# Fitting a helical minibinder to a Piscirickettsiaceae antitoxin

How can two helices cover a surface where aromatic rings lie beside acids, amides and backbone groups? Burying carbon is generally favorable, but polar groups that lose their water need new partners. This is the problem posed by a putative antitoxin component of a toxin-antitoxin system (TIGR02293 family) from Piscirickettsiaceae.

Target sequence: MGTVIDTSVWSVADIPRGGLRLLNEVERGFKHSTLKRVAEYSGVSQQSLIESLGLNRSTYNRRASVGRLNQDESDRLYRFTEVLSSAIELFEGDKLAAKNWLQSPVKGLGDRAPIDLIKTQAGSEMVLRLIGRLEDGVFT

Starting minibinder: MKLQEANLILISLIRMRKANKKGMRAAGGAFEEEFEKIDKALESAQAIQKKLVMEAMEEWRREKAQ

The two are predicted to dock like this:
Amino acid sequence: MGTVIDTSVWSVADIPRGGLRLLNEVERGFKHSTLKRVAEYSGVSQQSLIESLGLNRSTYNRRASVGRLNQDESDRLYRFTEVLSSAIELFEGDKLAAKNWLQSPVKGLGDRAPIDLIKTQAGSEMVLRLIGRLEDGVFT
Amino acid sequence: MKLQEANLILISLIRMRKANKKGMRAAGGAFEEEFEKIDKALESAQAIQKKLVMEAMEEWRREKAQ
């Protein structure tokens, strides 16, 4: 049986993978349910993800009645999703290994866990660059 | 073994398996049995290393909890 199923976080969470469609969806705000889908996919609890993104829990909960996240919340969720996708690729699809690594201290990140650096664009970029170096066999 | 090191070794083993598979494709069928033996050895090492990462993760959590 050679069935190939696209189980990427992008497909599961219904997040456009880039370009103008992604930009428009971030500006509009992702569906409120998007965070739950990303959390479920990653194995990180919804509460932990909210905290790691630096989101205000009460504000996030109130957005359920609107049905959408705001732009800043969506941008933060997108940045985590990029990091998650890249980490899963680093571990060749092993979501548990990727999750564990994201929650582990890493020397190249000053002994901080990657998931603790995604509150900012700078931190997310540092993590993505490190993953790229690890993919190329550069261990720094 | 420290958690950071355990993860780095696991990543290295994954990379070695990827490089070995690329080499097998580039060899066009030559030395296929040798490439397969290497992959099996690396697969075994990877499985062991995954367990070591889990053990190191548990130890790290215990140390943080005091």

All structures and binding effects here are computed, not measured. Each design is compared with its parent, the best design so far. The binder has 66 residues, so any residue numbered higher belongs to the target.

## Design 1

Problem: Binder Leu3 rests against target Ser104. Is arginine in place of Leu3 a gain-of-affinity mutation?

Solution: No, it reduces predicted affinity. Arg3 keeps that contact and hydrogen-bonds to the Gln103 backbone. Elsewhere, however, the Lys18–Glu135 salt bridge and Trp60–Pro105 contact disappear, and Arg61 approaches the similarly charged Lys99. These costs may outweigh the new bond.

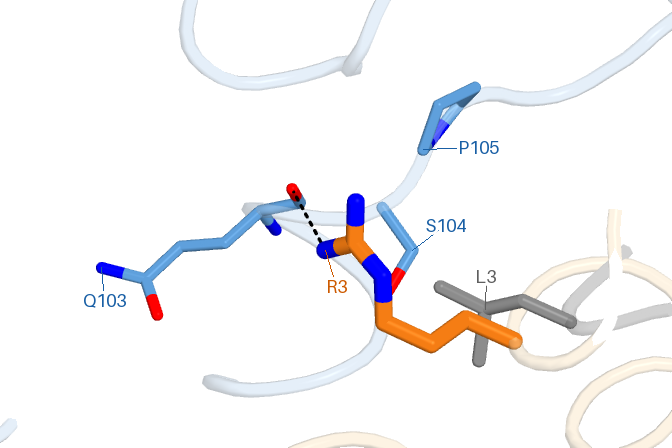
Arginine in place of Leu3, with the old side chain gray, the new one orange, and target Gln103, Ser104 and Pro105 blue. Only one of the repeated predictions is pictured each time, with dashes for its possible hydrogen bonds; a bond that most other predictions lack is treated as absent in the text.

## Design 2

Problem: Gly23 has no steady target contact, while Trp60 lies against Pro105. How do alanine in place of Gly23 and tyrosine in place of Trp60 look for binding?

Solution: Unremarkable, with predicted binding about unchanged. Ala23 finds no partner, and Tyr60 still meets Pro105, suggesting that either aromatic ring can cover the proline. The parent stays.

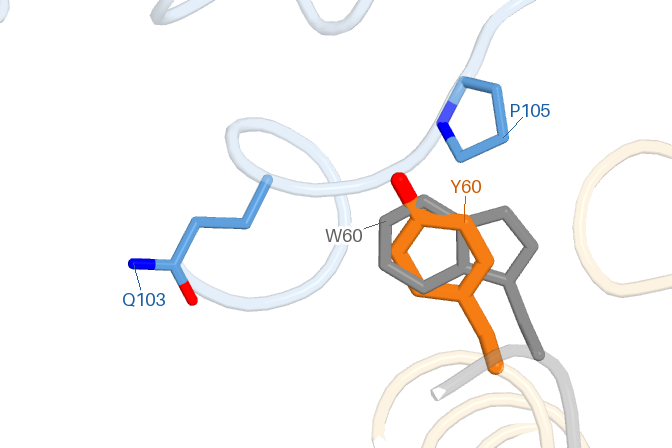
Tyrosine in place of Trp60, near target Gln103 and Pro105.

## Design 3

Problem: Ile14 touches Phe91 and Glu92, and Ala26 has no lasting contact. With serine in place of Ile14 and glutamate in place of Ala26, should the design keep, gain or lose binding?

Solution: It is expected to keep it. Ser14 retains only Glu92, and Glu26 remains unengaged. Binder Gln4 gains contacts with Val106 and Lys107, perhaps offsetting the loss of Phe91. Neither mutation is carried forward.

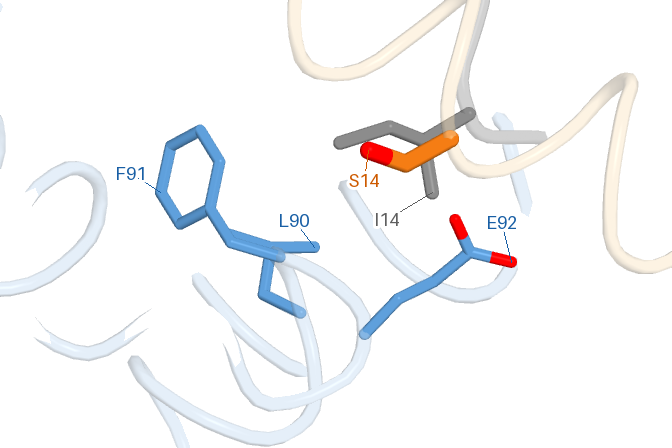
Serine in place of Ile14, near target Leu90, Phe91 and Glu92.

## Design 4

Problem: Lys18 forms salt bridges with Glu92 and Glu135. Suppose you are deciding whether to order glutamate in place of Lys18. Does it bind better or worse than the parent?

Solution: Far worse; predicted binding drops, and the model finds no reliable bound arrangement. The likely cause is that an acid facing two target acids turns attraction into repulsion.

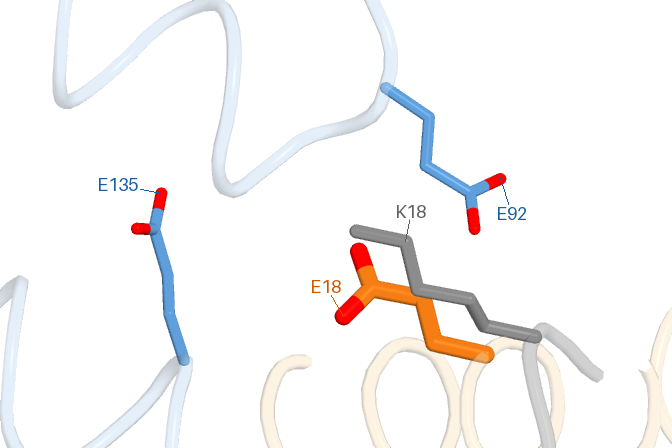
Glutamate in place of Lys18, with target Glu92 and Glu135.

## Design 5

Problem: Asn7 touches Trp101 and hydrogen-bonds to Ser104, while Ile14 meets Phe91 and Glu92. Would you rate glutamine in place of Asn7 with threonine in place of Ile14 as positive, negative or null for affinity?

Solution: Positive, by prediction, and this becomes the parent. Gln7 keeps both interactions, lies against Ser104 and adds a hydrogen bond to the Asn100 backbone. Thr14 holds both partners, and Gln4 picks up Val106 and Lys107. Glutamine's extra methylene plausibly gives its amide better reach, though neither mutation can be credited alone.

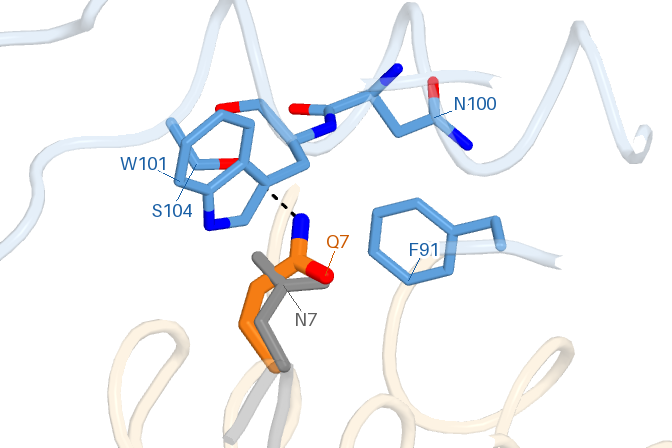
Glutamine in place of Asn7, near target Asn100, Trp101 and Ser104.

## Design 6

Problem: Leu8 leans on target Phe139. Is tyrosine in place of Leu8 a gain-of-affinity mutation?

Solution: No, computed affinity is about the same, so leucine stays. Tyr8 also meets Phe139, but Ser12 loses that ring and Arg15 loses its packing against Glu135. Pairing two aromatics seems to bring no net benefit here.

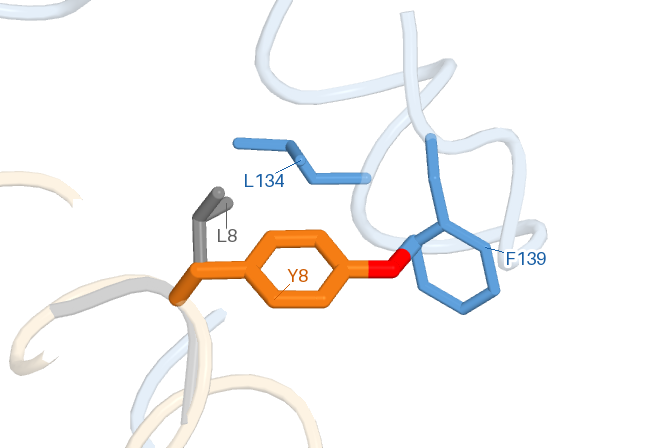
Tyrosine in place of Leu8, near target Leu134 and Phe139.

## Design 7

Problem: Arg15 hydrogen-bonds to the backbone of Leu134 and Glu135 and touches Glu135 and Gly137. Lys50 pairs with Asp94. How do glutamine in place of Arg15 and histidine in place of Lys50 look?

Solution: Unremarkable, with modelled binding little changed and the parent retained. Gln15 touches Glu135 and bonds to the Leu90 backbone, His50 loses the salt bridge, and Gln7 loses its bond to Asn100. The new bond may compensate, or the lost interactions may be worth little in competition with water.

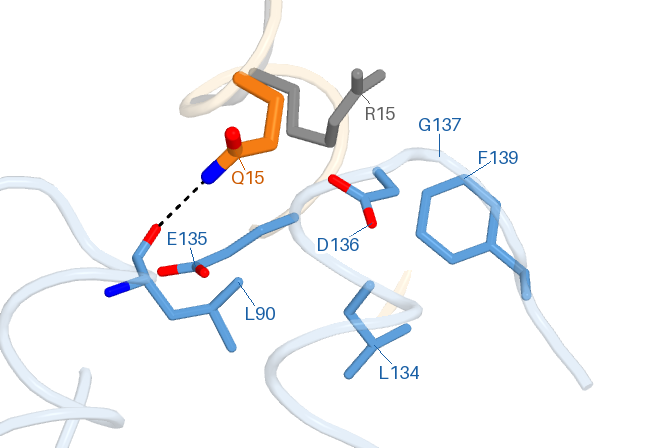
Glutamine in place of Arg15, near target Leu90, Leu134, Glu135 and Gly137.

## Design 8

Problem: Thr14 sits against Phe91 and Glu92, and Arg15 reaches Leu134, Glu135 and Gly137. With tryptophan in place of Thr14 and tyrosine in place of Arg15, is binding kept, gained or lost?

Solution: A large loss is predicted, with no dependable placement of the binder. Two adjacent bulky rings may crowd this face of the helix, but either could be responsible.

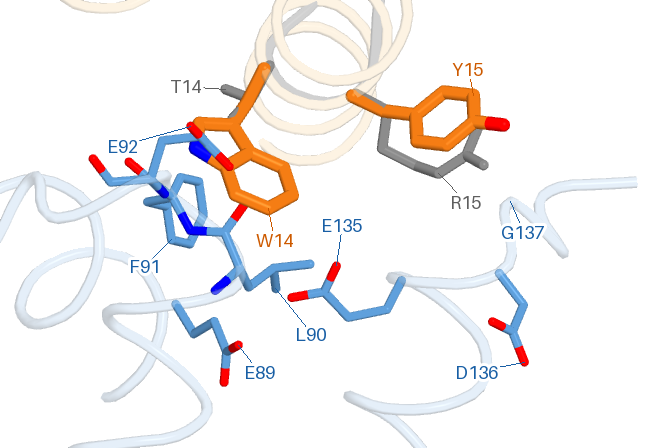
Tryptophan in place of Thr14 and tyrosine in place of Arg15, overlaid on the parent's pose near target Phe91, Glu92 and Glu135.

## Design 9

Problem: Met1 has no stable contact, and Met57, on the second helix, touches Asn100. Would a design with serine in place of Met1 and leucine in place of Met57 bind better or worse?

Solution: Better; predicted binding improves, and both mutations enter the parent. Ser1 stays free, Leu57 still touches Asn100, and Gln4 gives up two interactions. The contacts do not explain the gain.

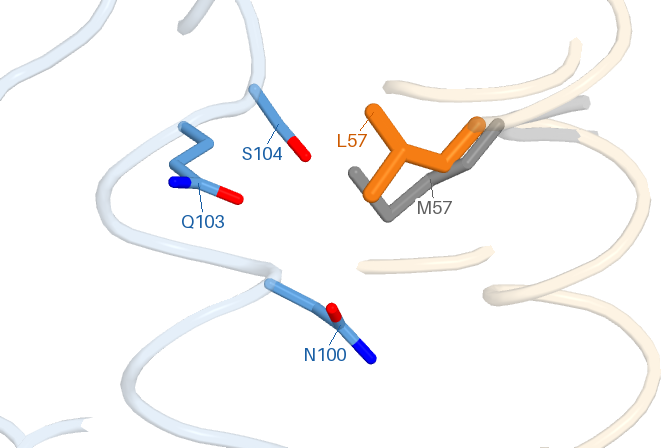
Leucine in place of Met57, near target Asn100, Gln103 and Ser104.

## Design 10

Problem: Leu10 covers Phe91, and Lys18 bridges Glu92 and Glu135. Is glutamate in place of Leu10 with arginine in place of Lys18 positive, negative or null?

Solution: Strongly negative for computed affinity. Glu10 still meets Phe91 but brings its charge near Asp94, while Arg18 pairs only with Glu135. Repulsion between acids and the lost Glu92 bridge may both contribute.

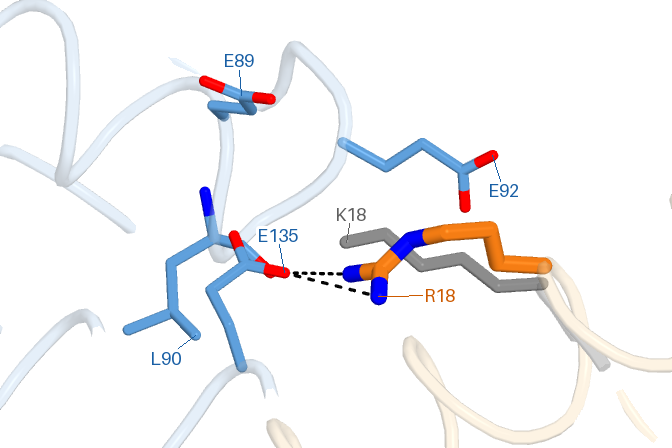
Arginine in place of Lys18, near target Glu92 and Glu135.

## Design 11

Problem: Glu58 lies in the second helix without a steady target contact. Is proline in place of Glu58 a gain-of-affinity mutation?

Solution: Yes, predicted affinity improves, making this the parent. Pro58 has no target partner either, but Val53 now meets Asn100, Leu57 meets Gln103, and Gln7 settles against Ser104. The Lys18–Glu135 bridge and an Arg61–Gln103 hydrogen bond are lost. Proline usually disrupts helices; here it may bend one toward a closer fit.

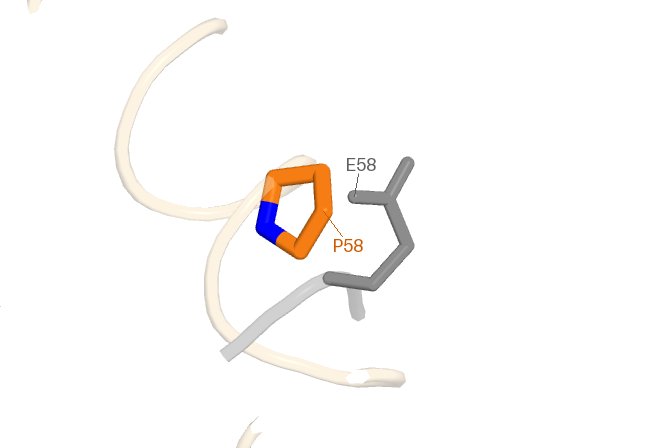
Proline in place of Glu58, with no target residue near enough to draw.

## Design 12

Problem: Leu57 now nestles among Asn100, Gln103 and Ser104. How does methionine in place of Leu57 look for binding?

Solution: Poor; modelled binding deteriorates sharply. Met57 misses Ser104, and Arg61 loses both Gln103 and its salt bridge to Asp116. This reversal isolates leucine's value, at least alongside Pro58. Its branched, less flexible side chain may seat the helix so that Arg61 can reach its partners.

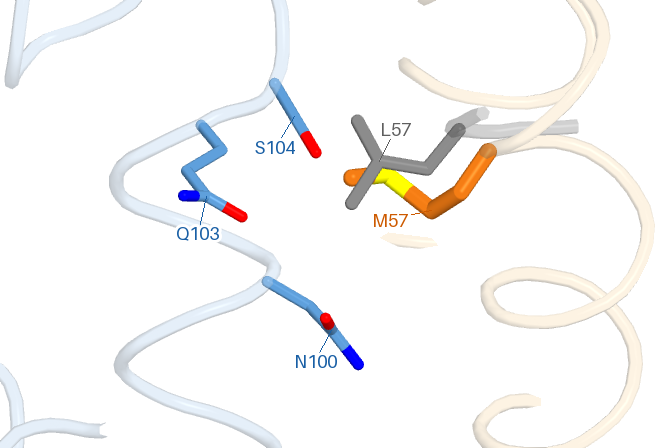
Methionine in place of Leu57, near target Asn100, Gln103 and Ser104.

## Design 13

Problem: Leu57's partners, Asn100, Gln103 and Ser104, are all polar. With glutamine in place of Leu57, should the design keep, gain or lose binding?

Solution: It is expected to lose a great deal. Gln57 only grazes Asn100, and Leu3, Gln7 and Arg15 each lose a contact, despite some gains elsewhere. Polar residues also present carbon surfaces, and this patch apparently suits leucine's shape better than an amide that must shed water.

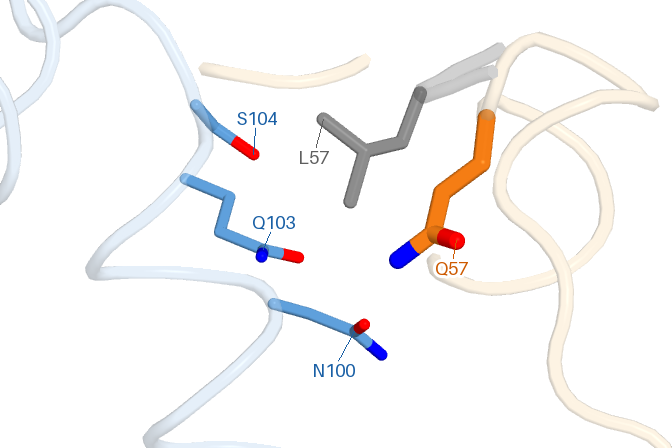
Glutamine in place of Leu57, near target Asn100, Gln103 and Ser104.

## Design 14

Problem: Leu10 contacts Phe91, and Leu57 contacts Asn100, Gln103 and Ser104. Before ordering valine in place of Leu10 with serine in place of Leu57, would you expect better or worse binding?

Solution: Much worse by prediction, with no trustworthy bound structure. Shortening both side chains probably removes packing from both helices, though their shares cannot be separated.

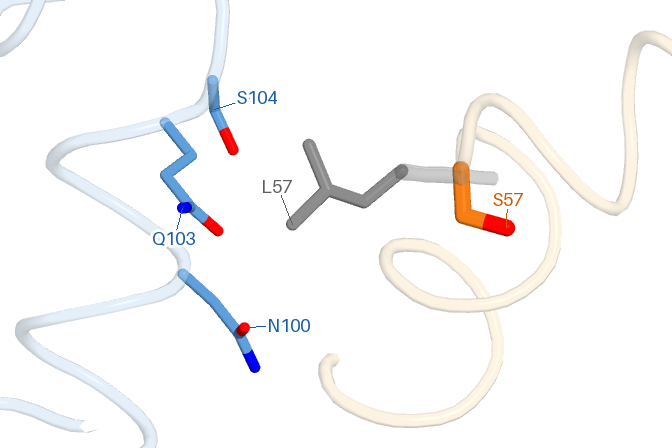
Serine in place of Leu57, overlaid on the parent's pose near target Asn100, Gln103 and Ser104.

## Design 15

Problem: Leu10 and Thr14 share Phe91, and Thr14 also touches Glu92. How would you rate phenylalanine in place of Leu10 with serine in place of Thr14: positive, negative or null?

Solution: Negative, with a large predicted loss. Phe10 keeps Phe91 and reaches Ala97, but Ser14 merely brushes Leu90, Phe91 and Glu92. Arg15 loses Phe139 and its bond to the Glu135 backbone. Since design 3 tolerates Ser14, the larger ring may be displacing the helix, although the parents differ and neither mutation is isolated.

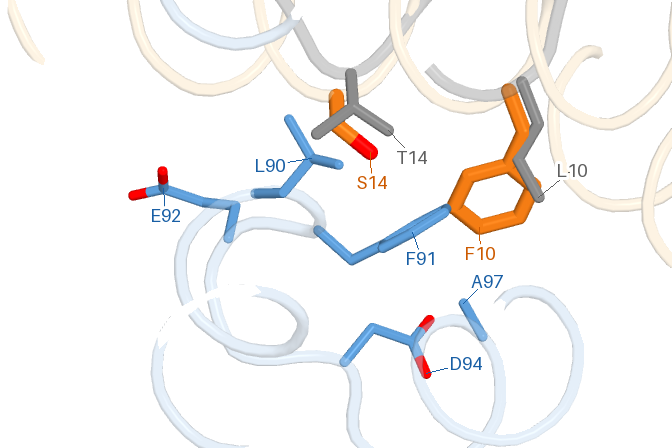
Phenylalanine in place of Leu10 and serine in place of Thr14, near target Phe91, Glu92 and Ala97.

## Design 16

Problem: Leu3 rests on Ser104 and Pro105. Gln7 touches Trp101 and hydrogen-bonds to Ser104 and the Asn100 backbone. Does valine in place of Leu3 with aspartate in place of Gln7 gain affinity?

Solution: No, predicted affinity falls steeply, and the binder's position becomes uncertain. Aspartate is shorter, charged and unable to donate the amide's hydrogen bonds, while valine has less reach than leucine. Either change could contribute.

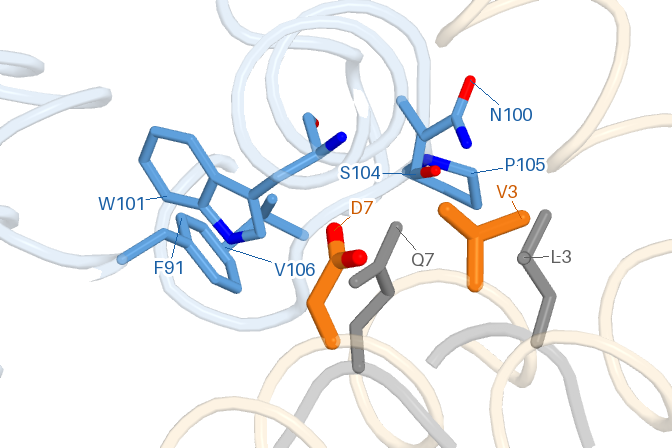
Valine in place of Leu3 and aspartate in place of Gln7, overlaid on the parent's pose near target Asn100, Trp101, Ser104 and Pro105.

## The resulting binder

Design 11 is the best overall and is predicted to bind far better than the start, with a confidently modelled interface. It carries the new residues Ser1, Gln7, Thr14, Leu57 and Pro58.

Final sequence: SKLQEAQLILISLTRMRKANKKGMRAAGGAFEEEFEKIDKALESAQAIQKKLVMEALPEWRREKAQ

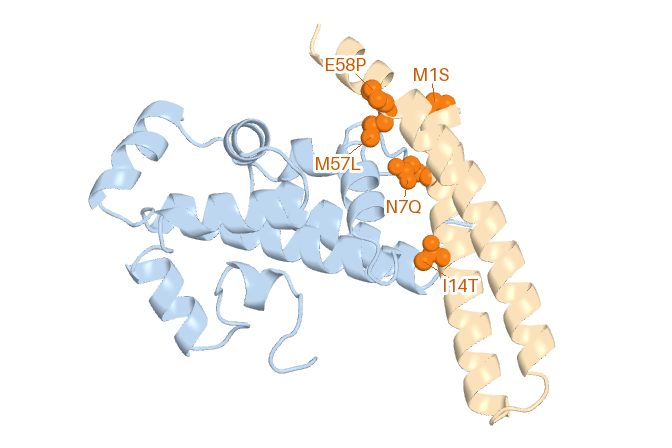
The final complex, with the target pale blue, the binder pale orange and side chains that differ from the start as orange spheres.

## What this target wants from a binder

On the first helix, the predictions favor medium-sized hydrophobic side chains: Leu3 against target Ser104 and Pro105, and Leu8, Leu10 and Ile11 across Leu90, Phe91 and Phe139. They also favor Gln7, an amide reaching Asn100 and Ser104, together with a compact Thr14. Lys18 supplies a positive charge beside Glu92. Arg15 bonds to the target backbone, though glutamine appears tolerable there.

On the second helix, the clearest predicted preference is leucine at 57, with Pro58 apparently helping indirectly. An aromatic ring at 60 covers Pro105, and Arg61 and Lys64 pair with Asp116.

The predictions argue against arginine at 3, glutamate at 18, and methionine or glutamine at 57. Paired mutations suggest, less certainly, avoiding acids at 7 and 10, large rings at 10, 14 and 15, and shortening Leu10 and Leu57 together.